Scientist: The target is a MoaD/ThiS family protein from Thermoprotei: MRVCIKFLGNLAELLGSEVCLELSRCSSIAEVMWSLIKEKNVPVVPEHLIFLSGGKSVSPEDSICRFNELYVIRTLQGG

The starting antibody Fv, numbered sequentially along each chain, is: VH: QVQLVQSGAEVKKPGSSVKVSCKVSGGTFSEHSTNWVRQAPGQGLEWMGRILPLRGRINYAQKFQGRVTITADESTSTAYMELSSLRSEDTAVYYCARSNDYLGLGIWGQGTMVTVSS VL: DIQMTQSPSSLSASVGDRVTITCQASQDVPFLLNWYQHKPGKAPNLLISDTSKLQTGVPSRFSGSGSGTHFTFTISSLQPEDIATYYCQHFDPFKSSTFGQGTKLEIK

The predicted pose of the binder on its target:
Amino acid sequence: MRVCIKFLGNLAELLGSEVCLELSRCSSIAEVMWSLIKEKNVPVVPEHLIFLSGGKSVSPEDSICRFNELYVIRTLQGG
Amino acid sequence: QVQLVQSGAEVKKPGSSVKVSCKVSGGTFSEHSTNWVRQAPGQGLEWMGRILPLRGRINYAQKFQGRVTITADESTSTAYMELSSLRSEDTAVYYCARSNDYLGLGIWGQGTMVTVSS
Amino acid sequence: DIQMTQSPSSLSASVGDRVTITCQASQDVPFLLNWYQHKPGKAPNLLISDTSKLQTGVPSRFSGSGSGTHFTFTISSLQPEDIATYYCQHFDPFKSSTFGQGTKLEIK
């Protein structure tokens, strides 16, 4: 199954503005993000990420397949 | 240099509570989780829980759910772990530990001995 | 919570030996598997994060590998200062974490 994730701010510079993945199962948002961070080998601390759908924060433990749209942002230090 | 300095040793009676502090100095506080790990005499390391102040995220090990409370005071860069309804098997050294950017526990406090005896 | 079982519980080896410790998880580890060294009277010391990533200052004789439910930690040539108890730990940044029960390593 195919899911697409949109990255905002400095994450877009590291990961691209959108990444679409073919998934073998409906993993949690957190598991999918961890796999992507490892694949891209980028300096992203998963604990700092915020996940949004429909303008609301969603739990990283939720199935990624529950969301038609998923945005990911990172709080910048000092900002 | 980031350092974690814990409160001093405590002797407690069964049924009481203990609150151990962990002050972070020499670095940021909110962006790293503070984890609590204990070791009873002759036993292995046991993860108790964590707090990430940046997100207000708190997680507890299932074994301690309902007895442990982890809090943080950002104004003093201090995390706290409180364990209630103490028993003799809670006698242990309690450590705080700070996650690093690679999600390992890279910096540890000196440990706090808590002795529970009647 | 994911349970972590280490094997062996203890072992003795000679200086220069290759030492291997295994860690078995009760289910697939979704995030990280870390390895720690713990010597009496000191705080635990992180050696390896994320299965195989050596921490700064850790000698290259230490290594880790594995995936899913089965992970290994190896000391390629045992040194006298490696006497310690070694722990694996799964780390889930959004839920819980668990240590294995430990492997006590002694020098013959």
């Amino acid at each position: 199954m195919r899911v697409c994730i949109k990255f905002l701010g400095n994450l877009a510079e590291l990961l691209g503005s959108e990444v679409c993945l073919e998934l073998s199962r409906c993993s949690s948002i957190a598991e999918v993000m961890w796999s992507l961070i490892k694949e891209k080998n980028v300096p992203v601390v998963p604990e700092h990420l915020i996940f949004l759908s429909g303008g609301k924060s969603v739990s990283p433990e939720d199935s990624i397949c529950r969301f038609n749209e998923l945005y990911v942002i990172r709080t910048l230090q000092g900002g | 240099q980031v350092q974690l300095v814990q409160s001093g040793a405590e002797v407690k009676k069964p049924g009481s509570s203990v609150k151990v502090s962990c002050k972070v100095s020499g670095g940021t506080f909110s962006e790293h989780s503070t984890n609590w790990v204990r070791q009873a005499p002759g036993q292995g390391l046991e993860w108790m829980g964590r707090i990430l102040p940046l997100r207000g995220r708190i997680n507890y090990a299932q074994k301690f759910q309902g007895r442990v409370t982890i809090t943080a005071d950002e104004s003093t860069s201090t995390a706290y772990m409180e364990l209630s309804s103490l028993r003799s098997e809670d006698t242990a050294v309690y450590y705080c530990a700070r996650s690093n950017d690679y999600l390992g526990l890279g910096i540890w406090g000196q440990g706090t001995m808590v002795t529970v005896s009647s | 919570d994911i349970q972590m079982t280490q094997s062996p519980s203890s072992l003795s080896a000679s200086v220069g030996d290759r030492v291997t410790i295994t860690c078995q998880a009760s289910q697939d580890v979704p995030f990280l598997l870390n390895w720690y060294q713990h010597k009496p009277g000191k705080a635990p010391n992180l050696l390896i994060s994320d299965t195989s990533k050596l921490q700064t200052g850790v000698p290259s004789r230490f290594s880790g590998s594995g995936s899913g439910t089965h992970f290994t930690f190896t000391i390629s040539s045992l040194q006298p200062e490696d006497i310690a108890t070694y722990y694996c730990q799964h780390f889930d940044p959004f839920k819980s974490s668990t240590f294995g029960q430990g492997t006590k390593l002694e020098i013959k």

How does it sit?

Colleague: The heavy loops meet target V45 through I50, while the light loops cover the target helix around W34 and reach P46, E47 and P60. All structures and binding effects here are computed and would need experimental confirmation.

Scientist: In CDR-H2, heavy R55 hydrogen-bonds to target H48's backbone and touches I50. Is the R55H variant predicted to bind less well than the start?

Colleague: No, about as well, so the start remains our baseline. Histidine bonds to target E47's backbone and touches H48, L49 and I50, perhaps an even trade.

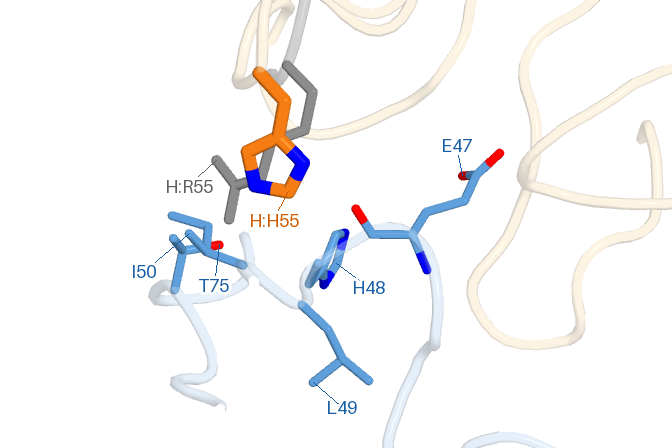
Heavy R55H, old side chain gray and new orange, with target E47, H48, L49, I50 and T75 in blue. These views use one predicted model apiece and draw its polar contacts as dashes; only those that persist from model to model count as bonds in the text.

Scientist: Neighboring heavy L54 rests on target H48. Describe the predicted consequence of L54F.

Colleague: Decline. Phenylalanine cannot be placed reliably, so the cause is unclear.

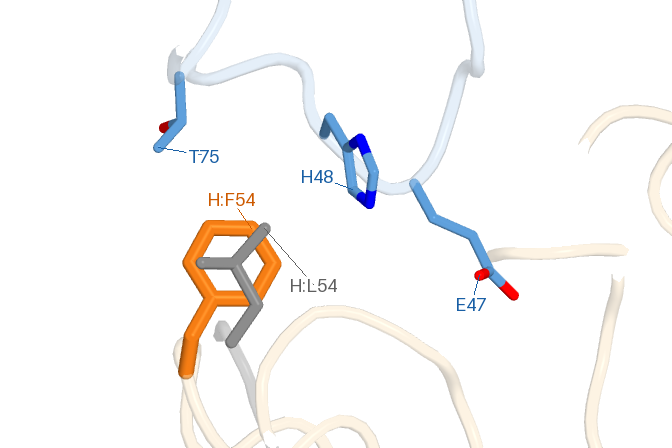
Heavy L54F with target E47, H48 and T75.

Scientist: Heavy L103, in CDR-H3, lies against target P46 and E47. Will the target be bound less tightly after L103I?

Colleague: Yes, less tightly, by prediction. The pose is uncertain, though branching nearer the backbone may suit this loop poorly.

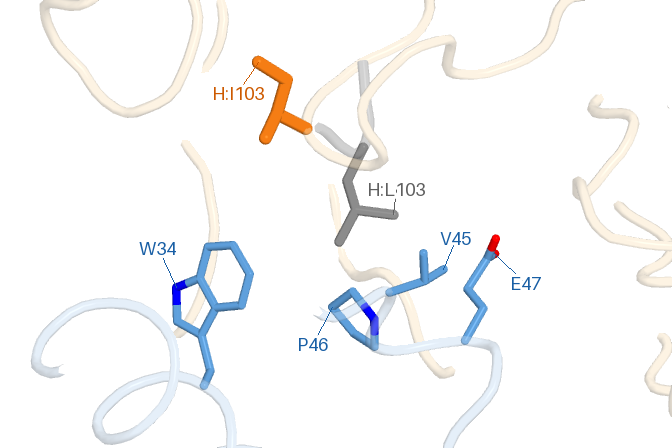
Heavy L103I with target W34, V45, P46 and E47.

Scientist: Consider light P30I, in CDR-L1, where proline touches target E31. Does it raise, lower or preserve predicted binding?

Colleague: Raises it, making this the baseline. Isoleucine keeps that contact and adds a backbone hydrogen bond to target W34, although light F94 leaves target E47. Removing proline's constraint may let the loop settle against the helix.

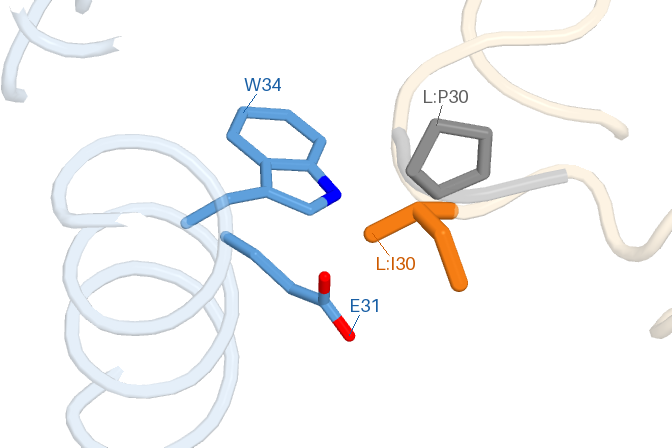
Light P30I with target E31 and W34.

Scientist: Heavy R57, in CDR-H2, bonds to target E47's backbone. If we swap in R57K, does the binder hold on any differently?

Colleague: Not really; predicted binding is similar, and the baseline stays. Lysine finds no steady contact, while heavy R55's bond shifts from target H48's backbone to L49's. The arginine at 57 seems dispensable here.

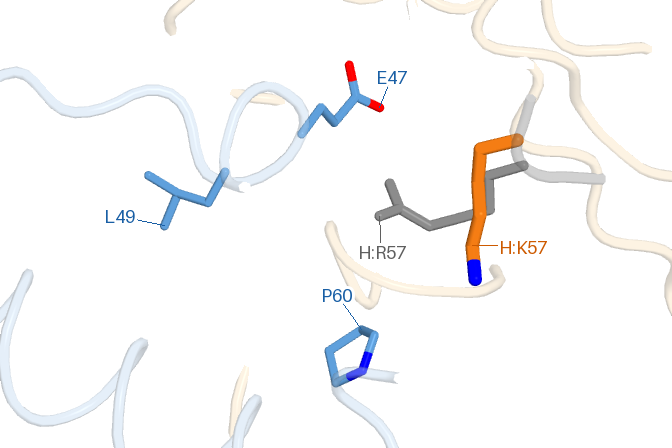
Heavy R57K with target E47, L49 and P60.

Scientist: This round combines heavy S33Y in CDR-H1, light L32W in CDR-L1 and light K95N in CDR-L3. The serine grazes target E47, the leucine touches W34, and the lysine touches E61. Is the variant expected to bind less well than the baseline?

Colleague: Yes, far less well. No reliable pose emerges. Two larger rings might crowd the interface, but no single replacement can be blamed.

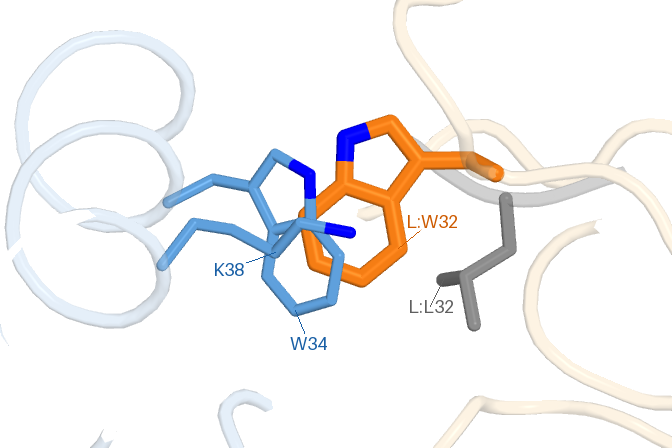
Light L32W, laid onto the earlier design's pose, with target W34 and K38.

Scientist: Take light K95L alone, replacing that lysine against target E61. What is the predicted consequence?

Colleague: Decline. Leucine still touches target E61, but light F31 loses its backbone bond to target W34. Removing a positive charge near glutamate may cost something in this setting.

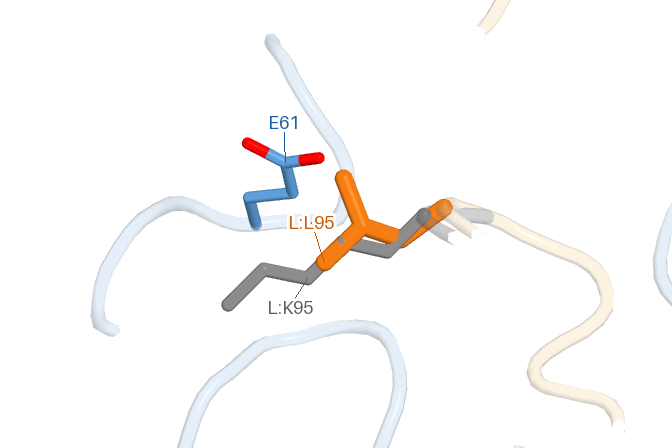
Light K95L with target E61.

Scientist: Back to heavy L54, on target H48. Will the target be bound less tightly after L54Y?

Colleague: Yes, the modelled hold weakens. Tyrosine leaves target H48, hydrogen-bonds to T75 and lies against T75 and L76. With phenylalanine also worse, this position seems to prefer leucine's shape to a ring.

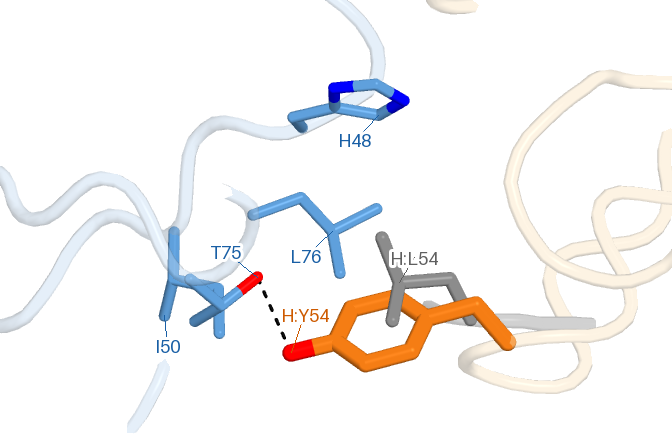
Heavy L54Y with target H48, I50, T75 and L76.

Scientist: Consider heavy S33G, heavy R55K and light F94L. The serine brushes target E47; the arginine contacts H48, I50 and now T75; the CDR-L3 phenylalanine sits among A30, P46, F51 and P60. Does predicted binding rise, fall or hold?

Colleague: It falls sharply, with no trustworthy pose. Leucine might underfill that largely nonpolar patch, but the three effects cannot be separated.

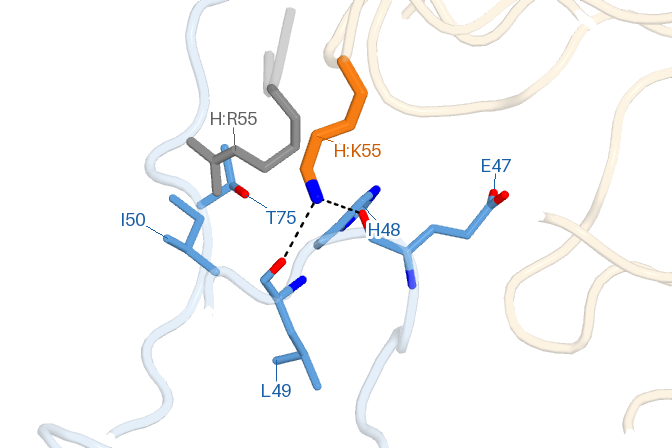
Heavy R55K with target E47, H48, L49, I50 and T75.

Scientist: Light F31 covers target A30, E31 and W34, and light L32 also meets W34. If we swap in light F31W and L32R with heavy R55K, does the hold change?

Colleague: Yes, it is predicted to weaken greatly. The geometry is unresolved; extra bulk and charge beside target W34 are possible causes, though heavy R55K could contribute.

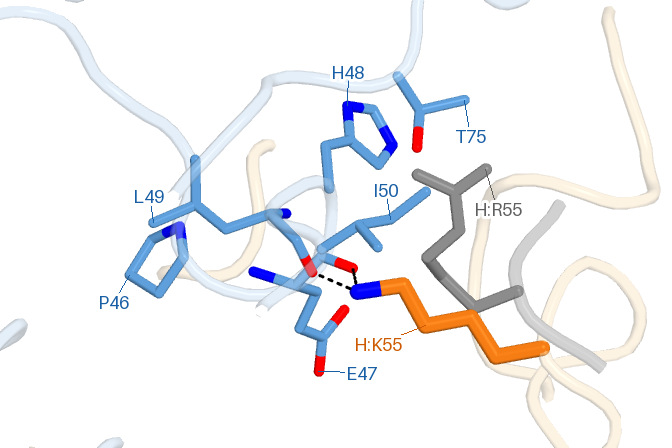
Heavy R55K with target P46 through I50 and T75.

Scientist: Now heavy R55L, heavy R57K and light D92N. The first arginine contacts target H48, I50 and T75, the second E47's backbone, and the CDR-L3 aspartate nothing steadily. Does this variant bind less well in the predictions?

Colleague: No, better, and all three enter the baseline. Heavy L55 packs against target H48, I50 and T75, while heavy K57 bonds to the backbones of target E47 and L49. Light N92 still has no steady contact. Heavy S33 gains a bond to target E47, and heavy Y102 engages as heavy L103 disengages. Leucine may give lysine room to reach backbone carbonyls, but credit belongs to the combination.

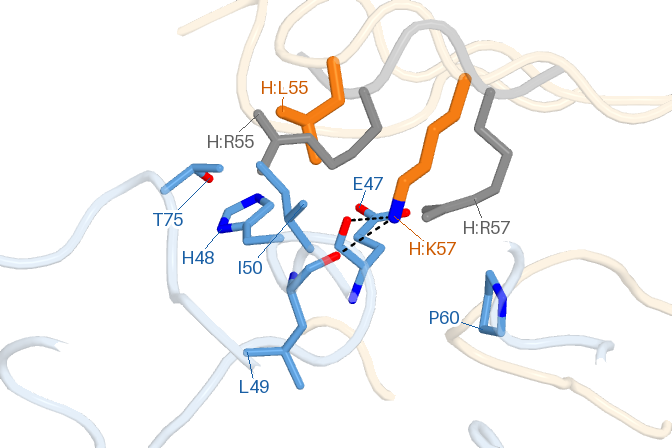
Heavy R55L and R57K with target E47 through I50, P60 and T75.

Scientist: Heavy S33 now bonds to target E47, heavy L54 touches H48, and light P93, in CDR-L3, meets W34 and P46. Give a verdict on the predicted effect of S33A, L54I and P93F together.

Colleague: Decline, and a large one. Alanine loses the bonds to target E47, isoleucine only skims T75 and L76, and phenylalanine touches W34, P46 and E47. Heavy K57 also loses its bond to target E47, so disrupted hydrogen bonding may contribute.

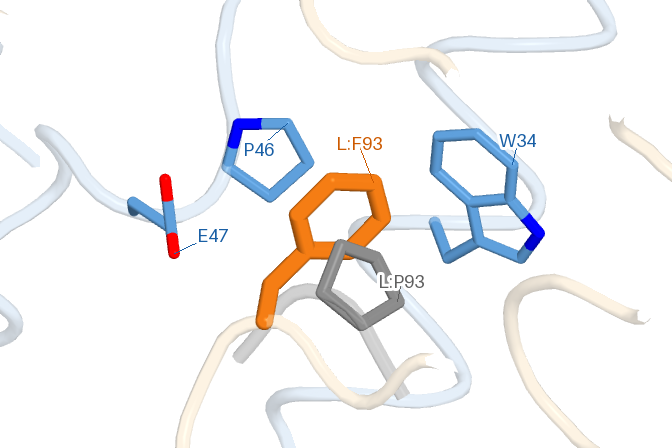
Light P93F with target W34, P46 and E47.

Scientist: Will the target be bound less tightly after light F31I, which removes the ring lying on target A30, E31 and W34?

Colleague: Yes, much less tightly, as computed. There is no dependable pose, but isoleucine plausibly cannot match a flat ring's coverage of the helix.

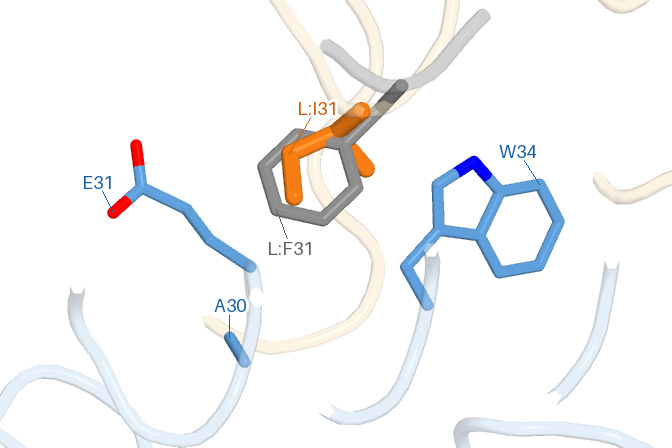
Light F31I with target A30, E31 and W34.

Scientist: Consider heavy L55G, where leucine meets target H48, I50 and T75. Does it raise, lower or preserve modelled binding?

Colleague: Lowers it. Glycine has no side chain and makes no lasting contact, suggesting that leucine's packing matters.

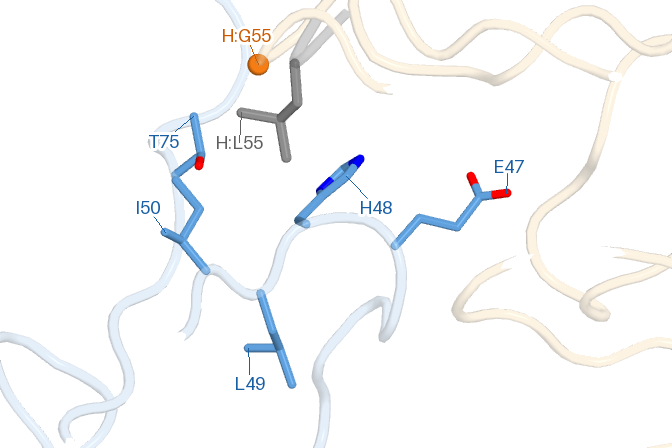
Heavy L55G with target E47 through I50 and T75.

Scientist: If we swap that same leucine out with heavy L55F, does the binder hold on differently?

Colleague: Yes, its predicted grip is far weaker. The ring touches the same three residues, but heavy L54 loses target H48, and heavy K57 loses its bond to target E47. The bulk probably displaces its neighbors.

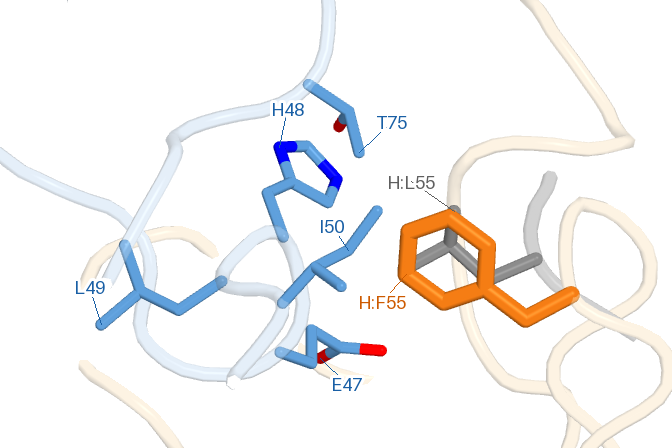
Heavy L55F with target E47 through I50 and T75.

Scientist: Light K95 still rests against target E61. On the present baseline, is the K95L variant predicted to bind less well?

Colleague: No, better, and it is kept. Leucine now touches target P60 as well as E61. This replacement hurts on the earlier baseline, so the intervening trio may position it to reach proline's nonpolar ring.

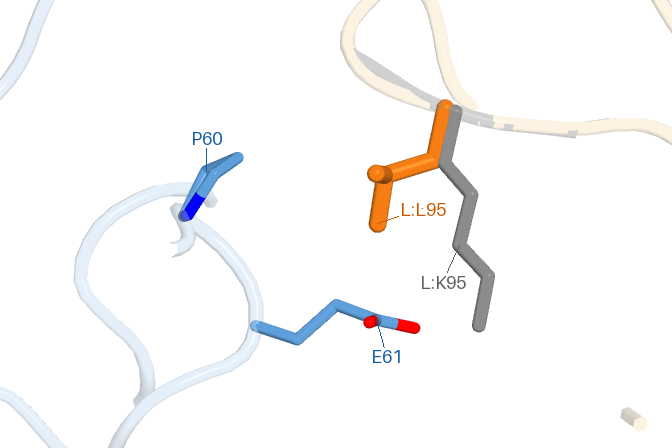
Light K95L with target P60 and E61.

Scientist: Which design comes out best overall?

Colleague: The one carrying heavy R55L and R57K with light P30I, D92N and K95L. It has a confidently modelled interface and is predicted to bind far better than the start: VH: QVQLVQSGAEVKKPGSSVKVSCKVSGGTFSEHSTNWVRQAPGQGLEWMGRILPLLGKINYAQKFQGRVTITADESTSTAYMELSSLRSEDTAVYYCARSNDYLGLGIWGQGTMVTVSS VL: DIQMTQSPSSLSASVGDRVTITCQASQDVIFLLNWYQHKPGKAPNLLISDTSKLQTGVPSRFSGSGSGTHFTFTISSLQPEDIATYYCQHFNPFLSSTFGQGTKLEIK

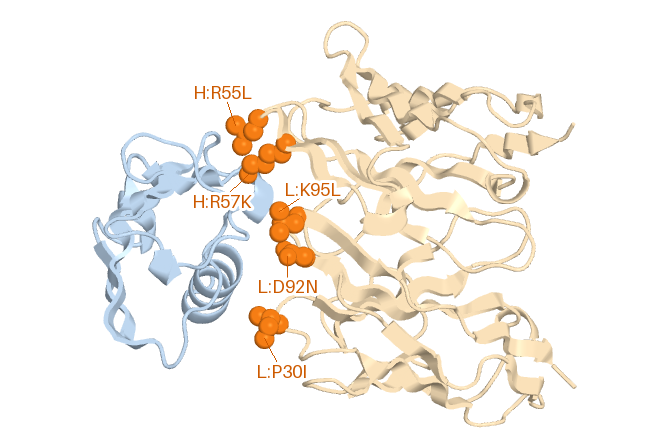
The final complex, target pale blue and binder pale orange, with side chains that differ from the start as orange spheres.

Scientist: What does this target want from a binder?

Colleague: The predictions favor nonpolar coverage from the light chain: I30, F31 and L32 on the target helix around W34, and P93, F94 and L95 across target W34, P46 and P60. Light D50 adds a salt bridge to target K38.

On the heavy chain, they favor polar partners for target E47: hydrogen bonds from S33 and K57, and a salt bridge from R50. Beside these, leucines at heavy 54 and 55 suit the surface around target H48.

They disfavor large aromatics at heavy 54, glycine or phenylalanine at heavy 55, and isoleucine at light 31 or heavy 103. Shape appears to matter as much as hydrophobicity, and a replacement such as light K95L deserves another look once the rest of the interface changes.